# Mutating a nanobody against a Nitriliruptor DUF6508 protein

The target is a DUF6508 domain-containing protein from Nitriliruptor.

Target sequence: MSETIAGNTGYLGYTGGWAPVCALIEPLERDEPDAIQRLLREAHRSGLVTSFDWPTWMTGRGRELSGHPEQIAGATLEECRRLLVAHVRRDRFVTGHLRAMIDGGEVPTILRRAAELTGNA

Starting nanobody, numbered sequentially rather than by an antibody scheme: QVQLVESGGGSAQPGGSLRLSCAVSGSIFGILAMGWFRQAPGKQRELVARIEIPFGKTNYADSVKGRFTISRDNGWNTVYLQSNSLKPEDSAVYYCNVMSESEDDWDEYNYWGQGTQVTVSS

Folding the sequences together gives this model.
């Protein structure tokens, strides 16, 4: 993301909000103690976890991304946010879901793409 | 106003089949799953079959695996339970359920139908 559009991203700055979350890629991959709790805390503090109809989204665009790292590598920042949110929200419904998505590489792939887009790589 | 209306219940002989339908009217935000529960007299309500919306995963009670099949229409307006090889122990009131996530927070909501009786002769 090269520029802020009219409406100023000030305190809600999306690029700055991603930095603490993207810093967790390696802790998550190493399964460090509390890494998942830290991910959830930083994503909420940064305003990334907001409600939307993620179950419906996962039947369309989300399905094209999930399980397809080459598609995630070309995703927009908003698509990265939505896919992350879908996995965070599903974890409340399906025990162990976030751990599985980290172990399978999907969450790290989302975060690496977001880091690339926000200059946090 | 959201309403869930079951149909297709009734009497069957052992080994027979029934197809239950649940029509969903109204709009429900954030549907996570649709499914069927049942309750026999003196027993607790139990899950029979469920289909998760975002990933399509199905779950069945062990007592019905291989005999019952859950499905839904493409518009998510109707969920079905095809109940084959019925046994007397399948006799119960069957309830349609939709589980959703609220728009504004993390709360989960459950919507229930009125129930439809299934009776299998002993």
């Amino acid at each position: 993301m090269s520029e802020t559009i009219a409406g100023n991203t000030g305190y809600l700055g999306y690029t700055g909000g991603w930095a603490p979350v993207c810093a967790l890629i390696e802790p998550l991959e190493r399964d460090e103690p509390d890494a998942i709790q830290r991910l959830l805390r930083e994503a909420h503090r940064s305003g990334l976890v907001t409600s939307f109809d993620w179950p419906t989204w996962m039947t369309g665009r989300g399905r094209e991304l999930s399980g397809h790292p080459e598609q995630i590598a070309g995703a927009t920042l908003e698509e990265c946010r939505r896919l992350l949110v879908a996995h965070v929200r599903r974890d409340r419904f399906v025990t162990g879901h976030l751990r599985a998505m980290i172990d399978g590489g999907e969450v790290p792939t989302i975060l690496r793409r977001a880091a690339e887009l926000t200059g946090n790589a | 106003q959201v309403q869930l209306v079951e149909s297709g219940g009734g009497s069957a002989q052992p080994g027979g089949s029934l197809r239950l339908s649940c029509a969903v009217s109204g709009s429900i935000f954030g549907i996570l799953a649709m499914g069927w529960f049942r309750q026999a007299p003196g027993k607790q309500r139990e899950l029979v079959a469920r289909i998760e919306i975002p990933f399509g995963k199905t779950n069945y009670a062990d007592s019905v695996k291989g005999r019952f099949t859950i499905s839904r229409d493409n518009g998510w307006n109707t969920v079905y339970l095809q109940s084959n090889s019925l046994k007397p122990e399948d006799s119960a009131v069957y309830y349609c359920n939709v589980m959703s996530e609220s728009e504004d927070d993390w709360d989960e909501y459950n919507y229930w139908g009125q129930g439809t009786q299934v009776t299998v002769s002993s």

Every structure and outcome here is a computer prediction, not a laboratory measurement.

## Design 1: D104N

Problem: The parent, meaning the best design so far, is the starting nanobody. Its CDR3 residue Asp104 has no steady target contact. What happens when this acid becomes an amide?

Solution: Predicted binding is weaker, and the nanobody cannot be placed reliably on the target. Contacts do not explain this, though the negative charge may matter indirectly. The parent stays.

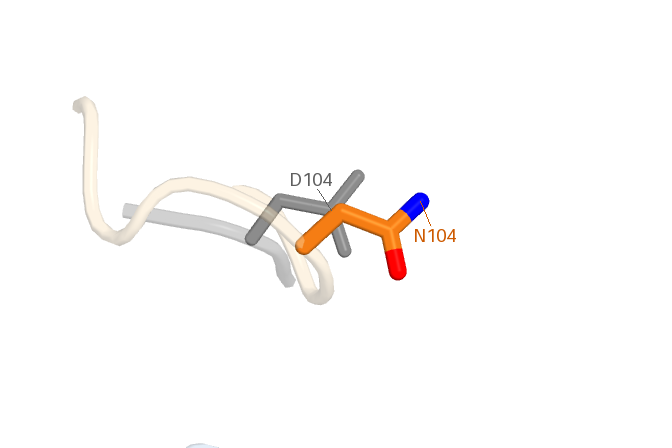
D104N, with the old side chain gray and the new one orange; target residues, blue in these close-ups, are too distant to appear. These views use one predicted model apiece and draw its polar contacts as dashes; only those that persist from model to model count as bonds in the text.

## Design 2: L32W + P54R + S102K

Problem: The nanobody's Leu32 (CDR1) rests against target Trp54 and Phe93, its Pro54 (CDR2) against target Trp54, Pro55 and Met58, and its Ser102 (CDR3) grazes target Arg89. How do three larger side chains fare?

Solution: The design underperforms in silico and is dropped. Its binding mode is uncertain. Crowding or added positive charge could be responsible, but no mutation can be singled out.

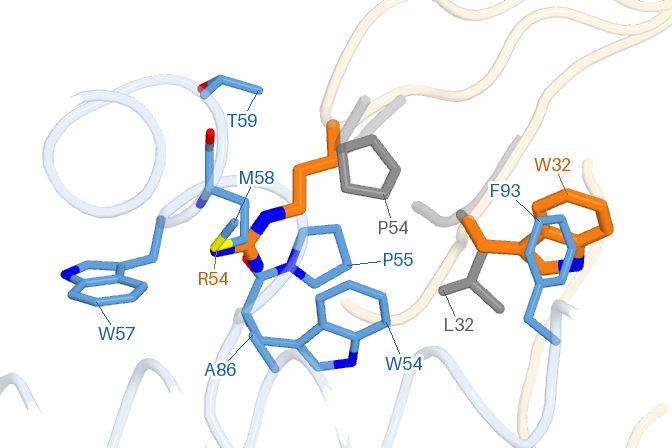
P54R and L32W, laid onto the parent's pose, near target Trp54, Pro55, Met58 and Phe93.

## Design 3: F29H + I31L + I53F

Problem: In CDR1, Phe29 lies against target Phe52 and Asp53, and Ile31 brushes target Pro55. In CDR2, Ile53 just reaches target Thr59. What does changing all three do?

Solution: Predicted affinity decreases, with no dependable pose, so the parent remains. The more polar histidine may replace phenylalanine's packing poorly, although either other mutation could contribute.

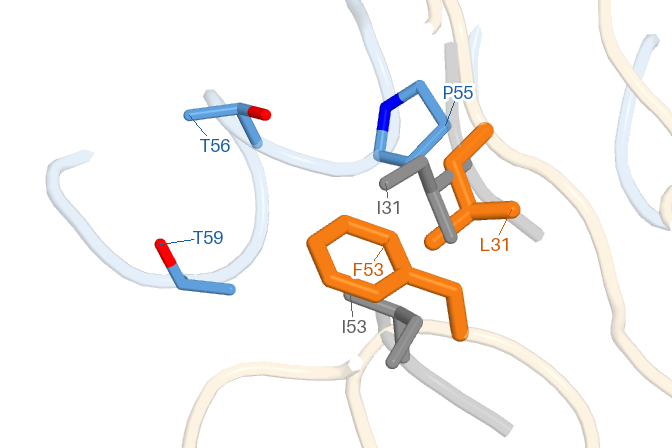
I53F and I31L beside target Pro55, Thr56 and Thr59.

## Design 4: E108I

Problem: Glu108 in CDR3 only skims target Phe93. What follows from replacing its carboxylate with a branched hydrocarbon?

Solution: E108I is predicted to strengthen binding, and this design becomes the parent. Ile108 makes no steady target contact, so direct packing does not account for the gain. Removing a charge near an aromatic ring may help.

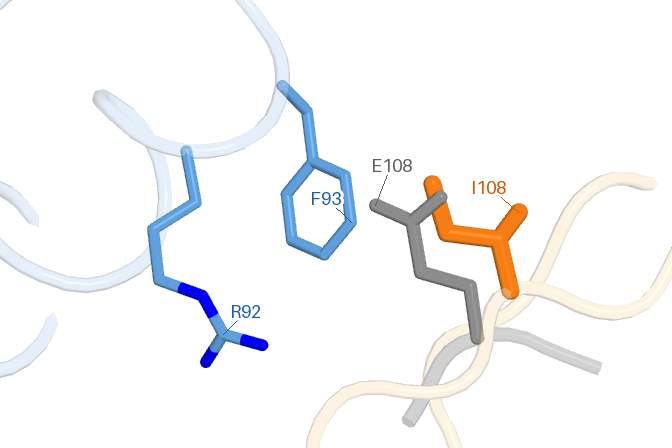
E108I with target Arg92 and Phe93.

## Design 5: M99R

Problem: Met99 in CDR3 has no lasting contact with the target. How does a long, positively charged side chain do here?

Solution: Predicted binding is weaker, and M99R is left behind. Arg99 also makes no steady contact, leaving the cause open. One possibility is that a nonpolar residue supports the base of the loop better.

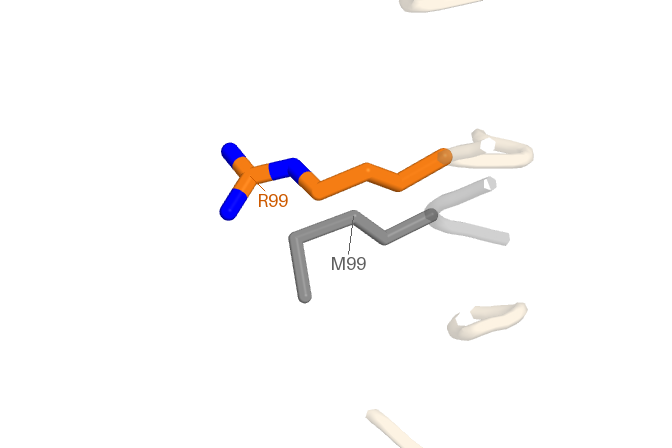
M99R, with no target residue near enough to draw.

## Design 6: F29S + I31L + L32P

Problem: The nanobody's Phe29 contacts target Phe52 and Asp53, its Ile31 lightly touches target Pro55, and its Leu32 meets target Trp54 and Phe93. What comes of rewriting this stretch of CDR1?

Solution: The mutations are predicted to impair binding severely and are discarded. No trustworthy pose emerges. Losing an aromatic ring while constraining the backbone with proline could undermine the loop, but the effects are not separated here.

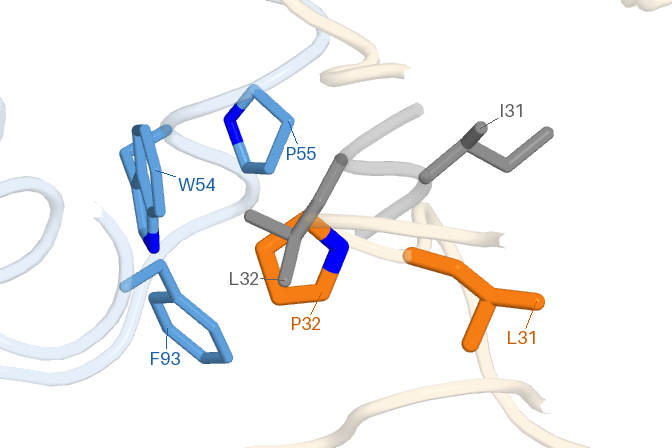
L32P and I31L near target Trp54, Pro55 and Phe93.

## Design 7: G30V + F55T + I108F

Problem: Gly30 in CDR1 forms a backbone hydrogen bond to target Asp53. Phe55 in CDR2 sits against target Met58, His87 and Arg90, while Ile108 in CDR3 has no steady partner. How does this combination compare?

Solution: Predicted affinity decreases sharply, the placement is unreliable, and the parent stands. Valine may restrict a backbone that needs glycine's freedom, and threonine offers less packing surface than phenylalanine. Neither explanation is tested alone.

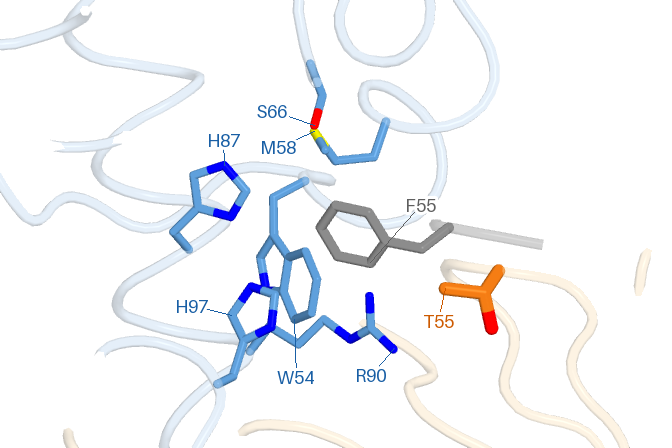
F55T amid target Met58, His87 and Arg90.

## Design 8: I31W

Problem: Ile31 in CDR1 makes only glancing contact with target Pro55. What does a large indole ring do in its place?

Solution: Predicted binding is much weaker, so Ile31 stays. The model cannot settle on a convincing complex. The slight original contact explains little, but tryptophan may distort a loop whose neighboring residues engage the target.

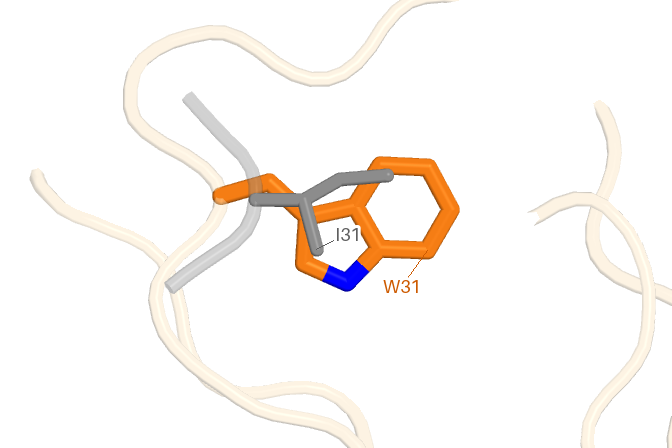
I31W, with no target residue within drawing range.

## Design 9: G30R + F55H + E103R

Problem: The nanobody's Gly30 and Glu103 (CDR3) form backbone hydrogen bonds to target Asp53 and Ser51, respectively. Its Phe55 leans on target Met58, His87 and Arg90. What is the effect of two arginines and a histidine?

Solution: This design underperforms badly in silico and is set aside, its pose unresolved. Like design 7, it replaces both Gly30 and Phe55, which suggests that at least one matters without showing which.

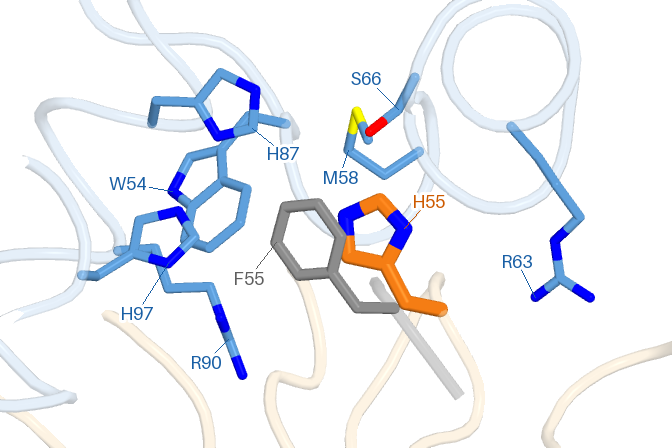
F55H, laid onto the parent's pose, near target Met58, His87 and Arg90.

## Design 10: D105W

Problem: Asp105 in CDR3 holds no steady target contact. How does exchanging this small acid for a bulky aromatic play out?

Solution: D105W is predicted to weaken binding greatly and is not kept. With no reliable pose, contacts offer no explanation. Aspartate may help shape the loop or complement the target's nearby arginines.

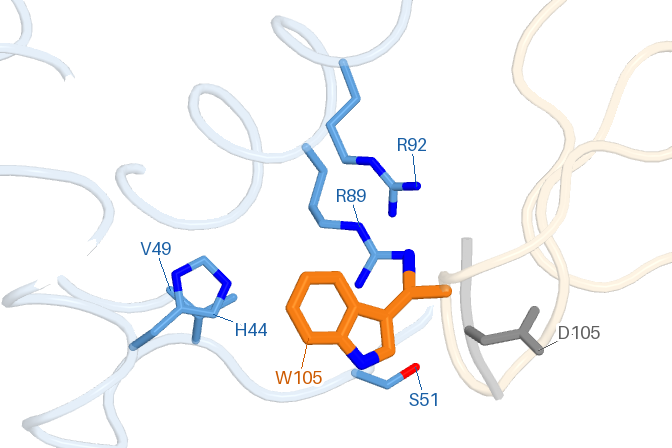
D105W with target His44, Val49, Ser51, Arg89 and Arg92.

## Design 11: P54A

Problem: The nanobody's Pro54 nestles against target Trp54, Pro55 and Met58. What happens when its ring gives way to a methyl group?

Solution: Predicted affinity increases, making this the new parent. Ala54 touches the same target residues, while the nanobody's Glu52 and Met99 gain contact with target Phe93. Alanine probably still suits this nonpolar patch while freeing CDR2 to settle differently.

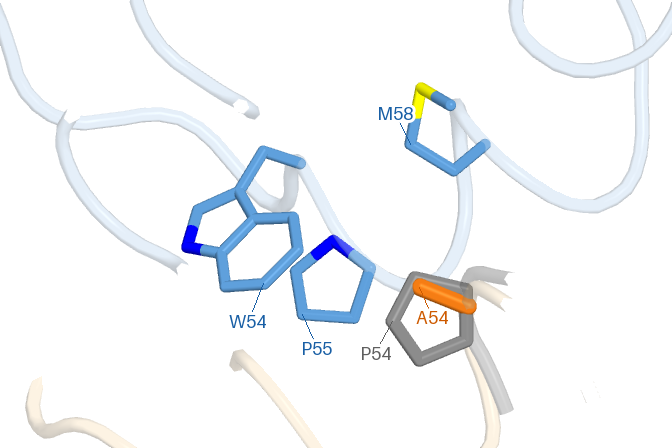
P54A against target Trp54, Pro55 and Met58.

## Design 12: I28L + K57T + W106G

Problem: Ile28 in CDR1 lacks a steady contact, and Lys57 in CDR2 grazes target Arg90. Trp106 in CDR3 spreads across target Val49, Thr50, Ser51 and Arg89, with backbone hydrogen bonds to the target's Arg89 and Arg92. Where do these three mutations lead?

Solution: The design outperforms the parent in silico and replaces it. Leu28 and Thr57 behave like their predecessors, and Gly106 retains only the backbone bond to target Arg92.

Elsewhere, the nanobody's Glu101 gains packing with target Arg89 and its Ile108 with target Arg92 and Phe93, while its Glu52 leaves target Phe93. Glycine may let CDR3 reseat, or losing lysine may ease repulsion from target Arg90. The credit belongs to the set.

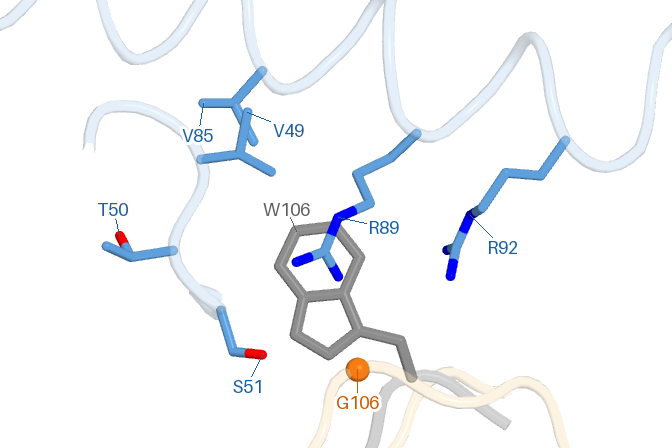
W106G beside target Val49, Thr50, Ser51, Arg89 and Arg92.

## Design 13: A33L

Problem: Ala33 in CDR1 makes no consistent contact with the target. What does a longer aliphatic side chain change?

Solution: Predicted binding is stronger, and A33L is carried forward. Leu33 reaches target Phe93, which the nanobody's Met99 and Ile108 stop touching. Leucine plausibly covers this hydrophobic ring better than they do.

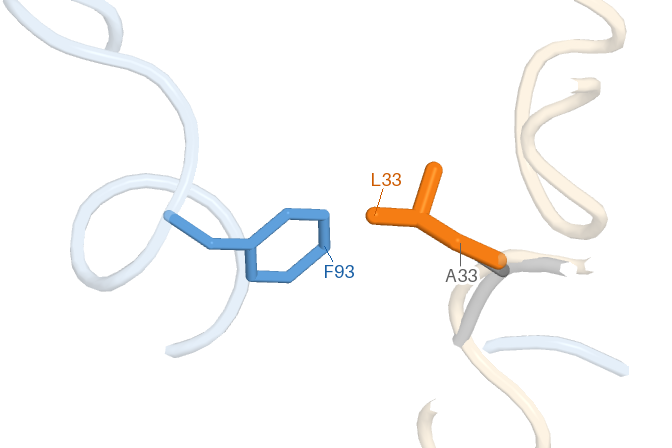
A33L next to target Phe93.

## Design 14: L32P

Problem: The nanobody's Leu32 lies against target Trp54 and Phe93. How does proline fare as the only mutation?

Solution: Predicted affinity decreases steeply, so leucine remains. Pro32 keeps those partners and adds target Pro55. The nanobody's Met99 and Ile108 regain target Phe93, its Glu101 shifts its packing from target Arg89 to target Trp54, and its Phe29 loses target Asp53.

Added contacts need not mean a better fit: proline may strain CDR1. It could also account for part of the loss in design 6.

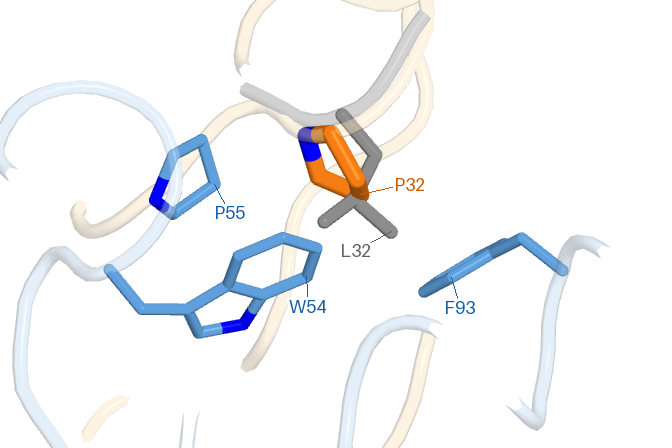
L32P with target Trp54, Pro55 and Phe93.

## Design 15: A54Y

Problem: The nanobody's Ala54 touches target Trp54, Pro55 and Met58, and its backbone now hydrogen-bonds to target Arg63. What is the result of placing tyrosine here?

Solution: A54Y is predicted to impair binding heavily and is rejected. No credible pose is found. The site probably has little room, consistent with alanine's gain over proline and the arginine-bearing design 2.

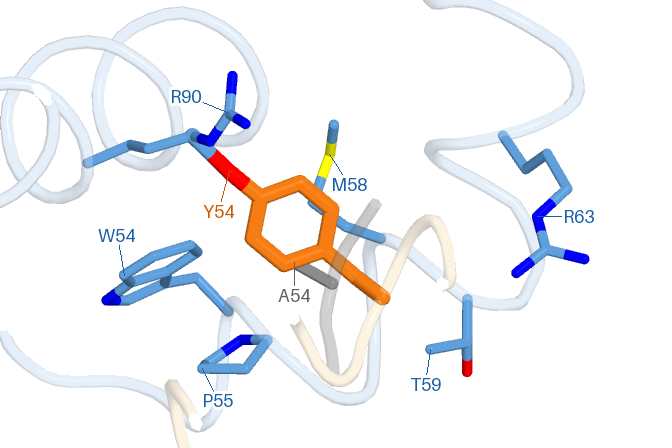
A54Y among target Trp54, Pro55, Met58 and Arg63.

## Design 16: I53V

Problem: Ile53 in CDR2 now rests on target Pro55. What difference does trimming one carbon make?

Solution: Predicted binding is essentially unchanged, and the parent keeps Ile53. Val53 still meets target Pro55, suggesting that either branched side chain supplies enough nonpolar surface.

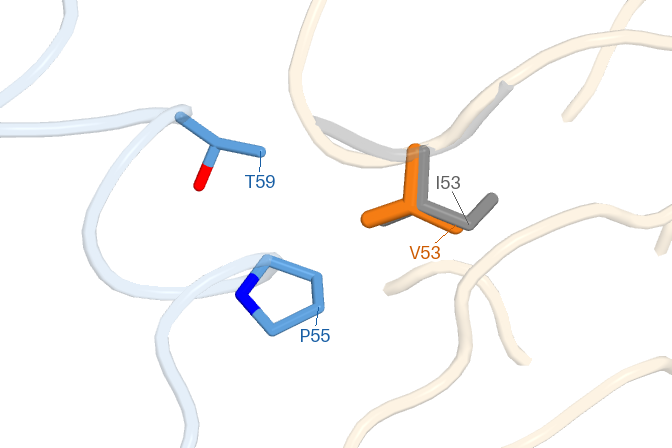
I53V near target Pro55 and Thr59.

## Design 17: S100K + E103R + D104E

Problem: In CDR3, Ser100 and Asp104 have no steady target contacts, while the backbone of Glu103 hydrogen-bonds to target Ser51. What does this rearrangement of charges do?

Solution: Together the mutations are predicted to improve binding, and all are kept. Lys100 and Glu104 make no steady contacts, and Arg103 only brushes target Ser51. However, the nanobody's Met99 regains target Phe93 and its Glu101 adds packing with target Arg92.

The benefit may come from a repositioned loop and cannot be assigned to one mutation. Position 104 stays acidic, unlike in design 1, and E103R, also present in design 9, is tolerated in this combination.

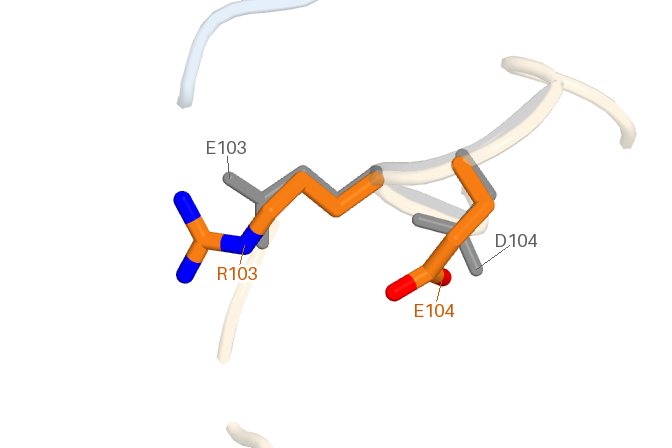
E103R and D104E, with no target residue close enough to show.

## What this target wants from a binder

Design 17 is the best overall, with a confidently modelled interface and far stronger predicted binding than the start. It carries I28L + A33L + P54A + K57T + S100K + E103R + D104E + W106G + E108I.

Final sequence: QVQLVESGGGSAQPGGSLRLSCAVSGSLFGILLMGWFRQAPGKQRELVARIEIAFGTTNYADSVKGRFTISRDNGWNTVYLQSNSLKPEDSAVYYCNVMKESREDGDIYNYWGQGTQVTVSS

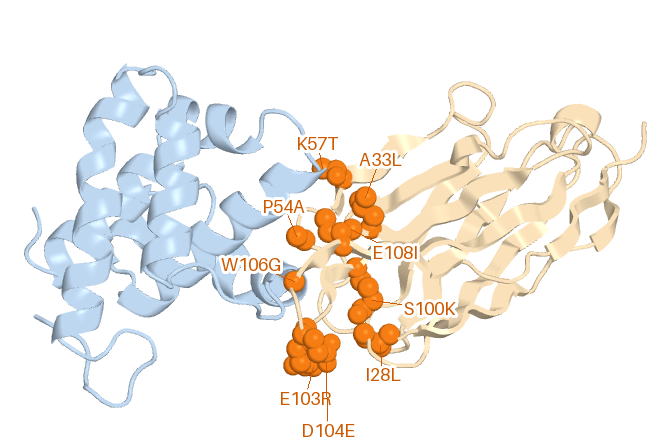
The final complex, with the target pale blue, the nanobody pale orange and side chains that differ from the start as orange spheres.

The predictions favor well-fitted nonpolar side chains over the target's hydrophobic surface. The nanobody's Leu32 covers target Trp54 and Phe93, with its Leu33 and Met99 joining at that phenylalanine. Position 54 in CDR2 suits a small residue against target Trp54, Pro55 and Met58, and position 53 accepts isoleucine or valine.

The favored designs also retain the nanobody's aromatic Phe29, against target Ser51, Phe52 and Asp53, and its Phe55, against target Met58 and Arg90. Its Gly30 keeps a backbone bond to target Asp53. These three are changed only in combinations, so their individual importance is less certain.

Acidic residues meet the target's arginines. The nanobody's Glu52 forms a salt bridge with target Arg90, and its Glu101 pairs with target Arg89 and Arg92 while hydrogen-bonding to target Trp54. Neither glutamate is mutated, so the evidence is structural only. Target Arg92 also receives a backbone bond from the nanobody's Gly106 and packing from its Ile108.

In the nanobody, the predictions disfavor proline at 32, bulky aromatics at 31, 54 and 105, arginine at 99 and asparagine at 104. Several of these positions have little or no target contact, so preserving loop shape may matter as much as adding contacts.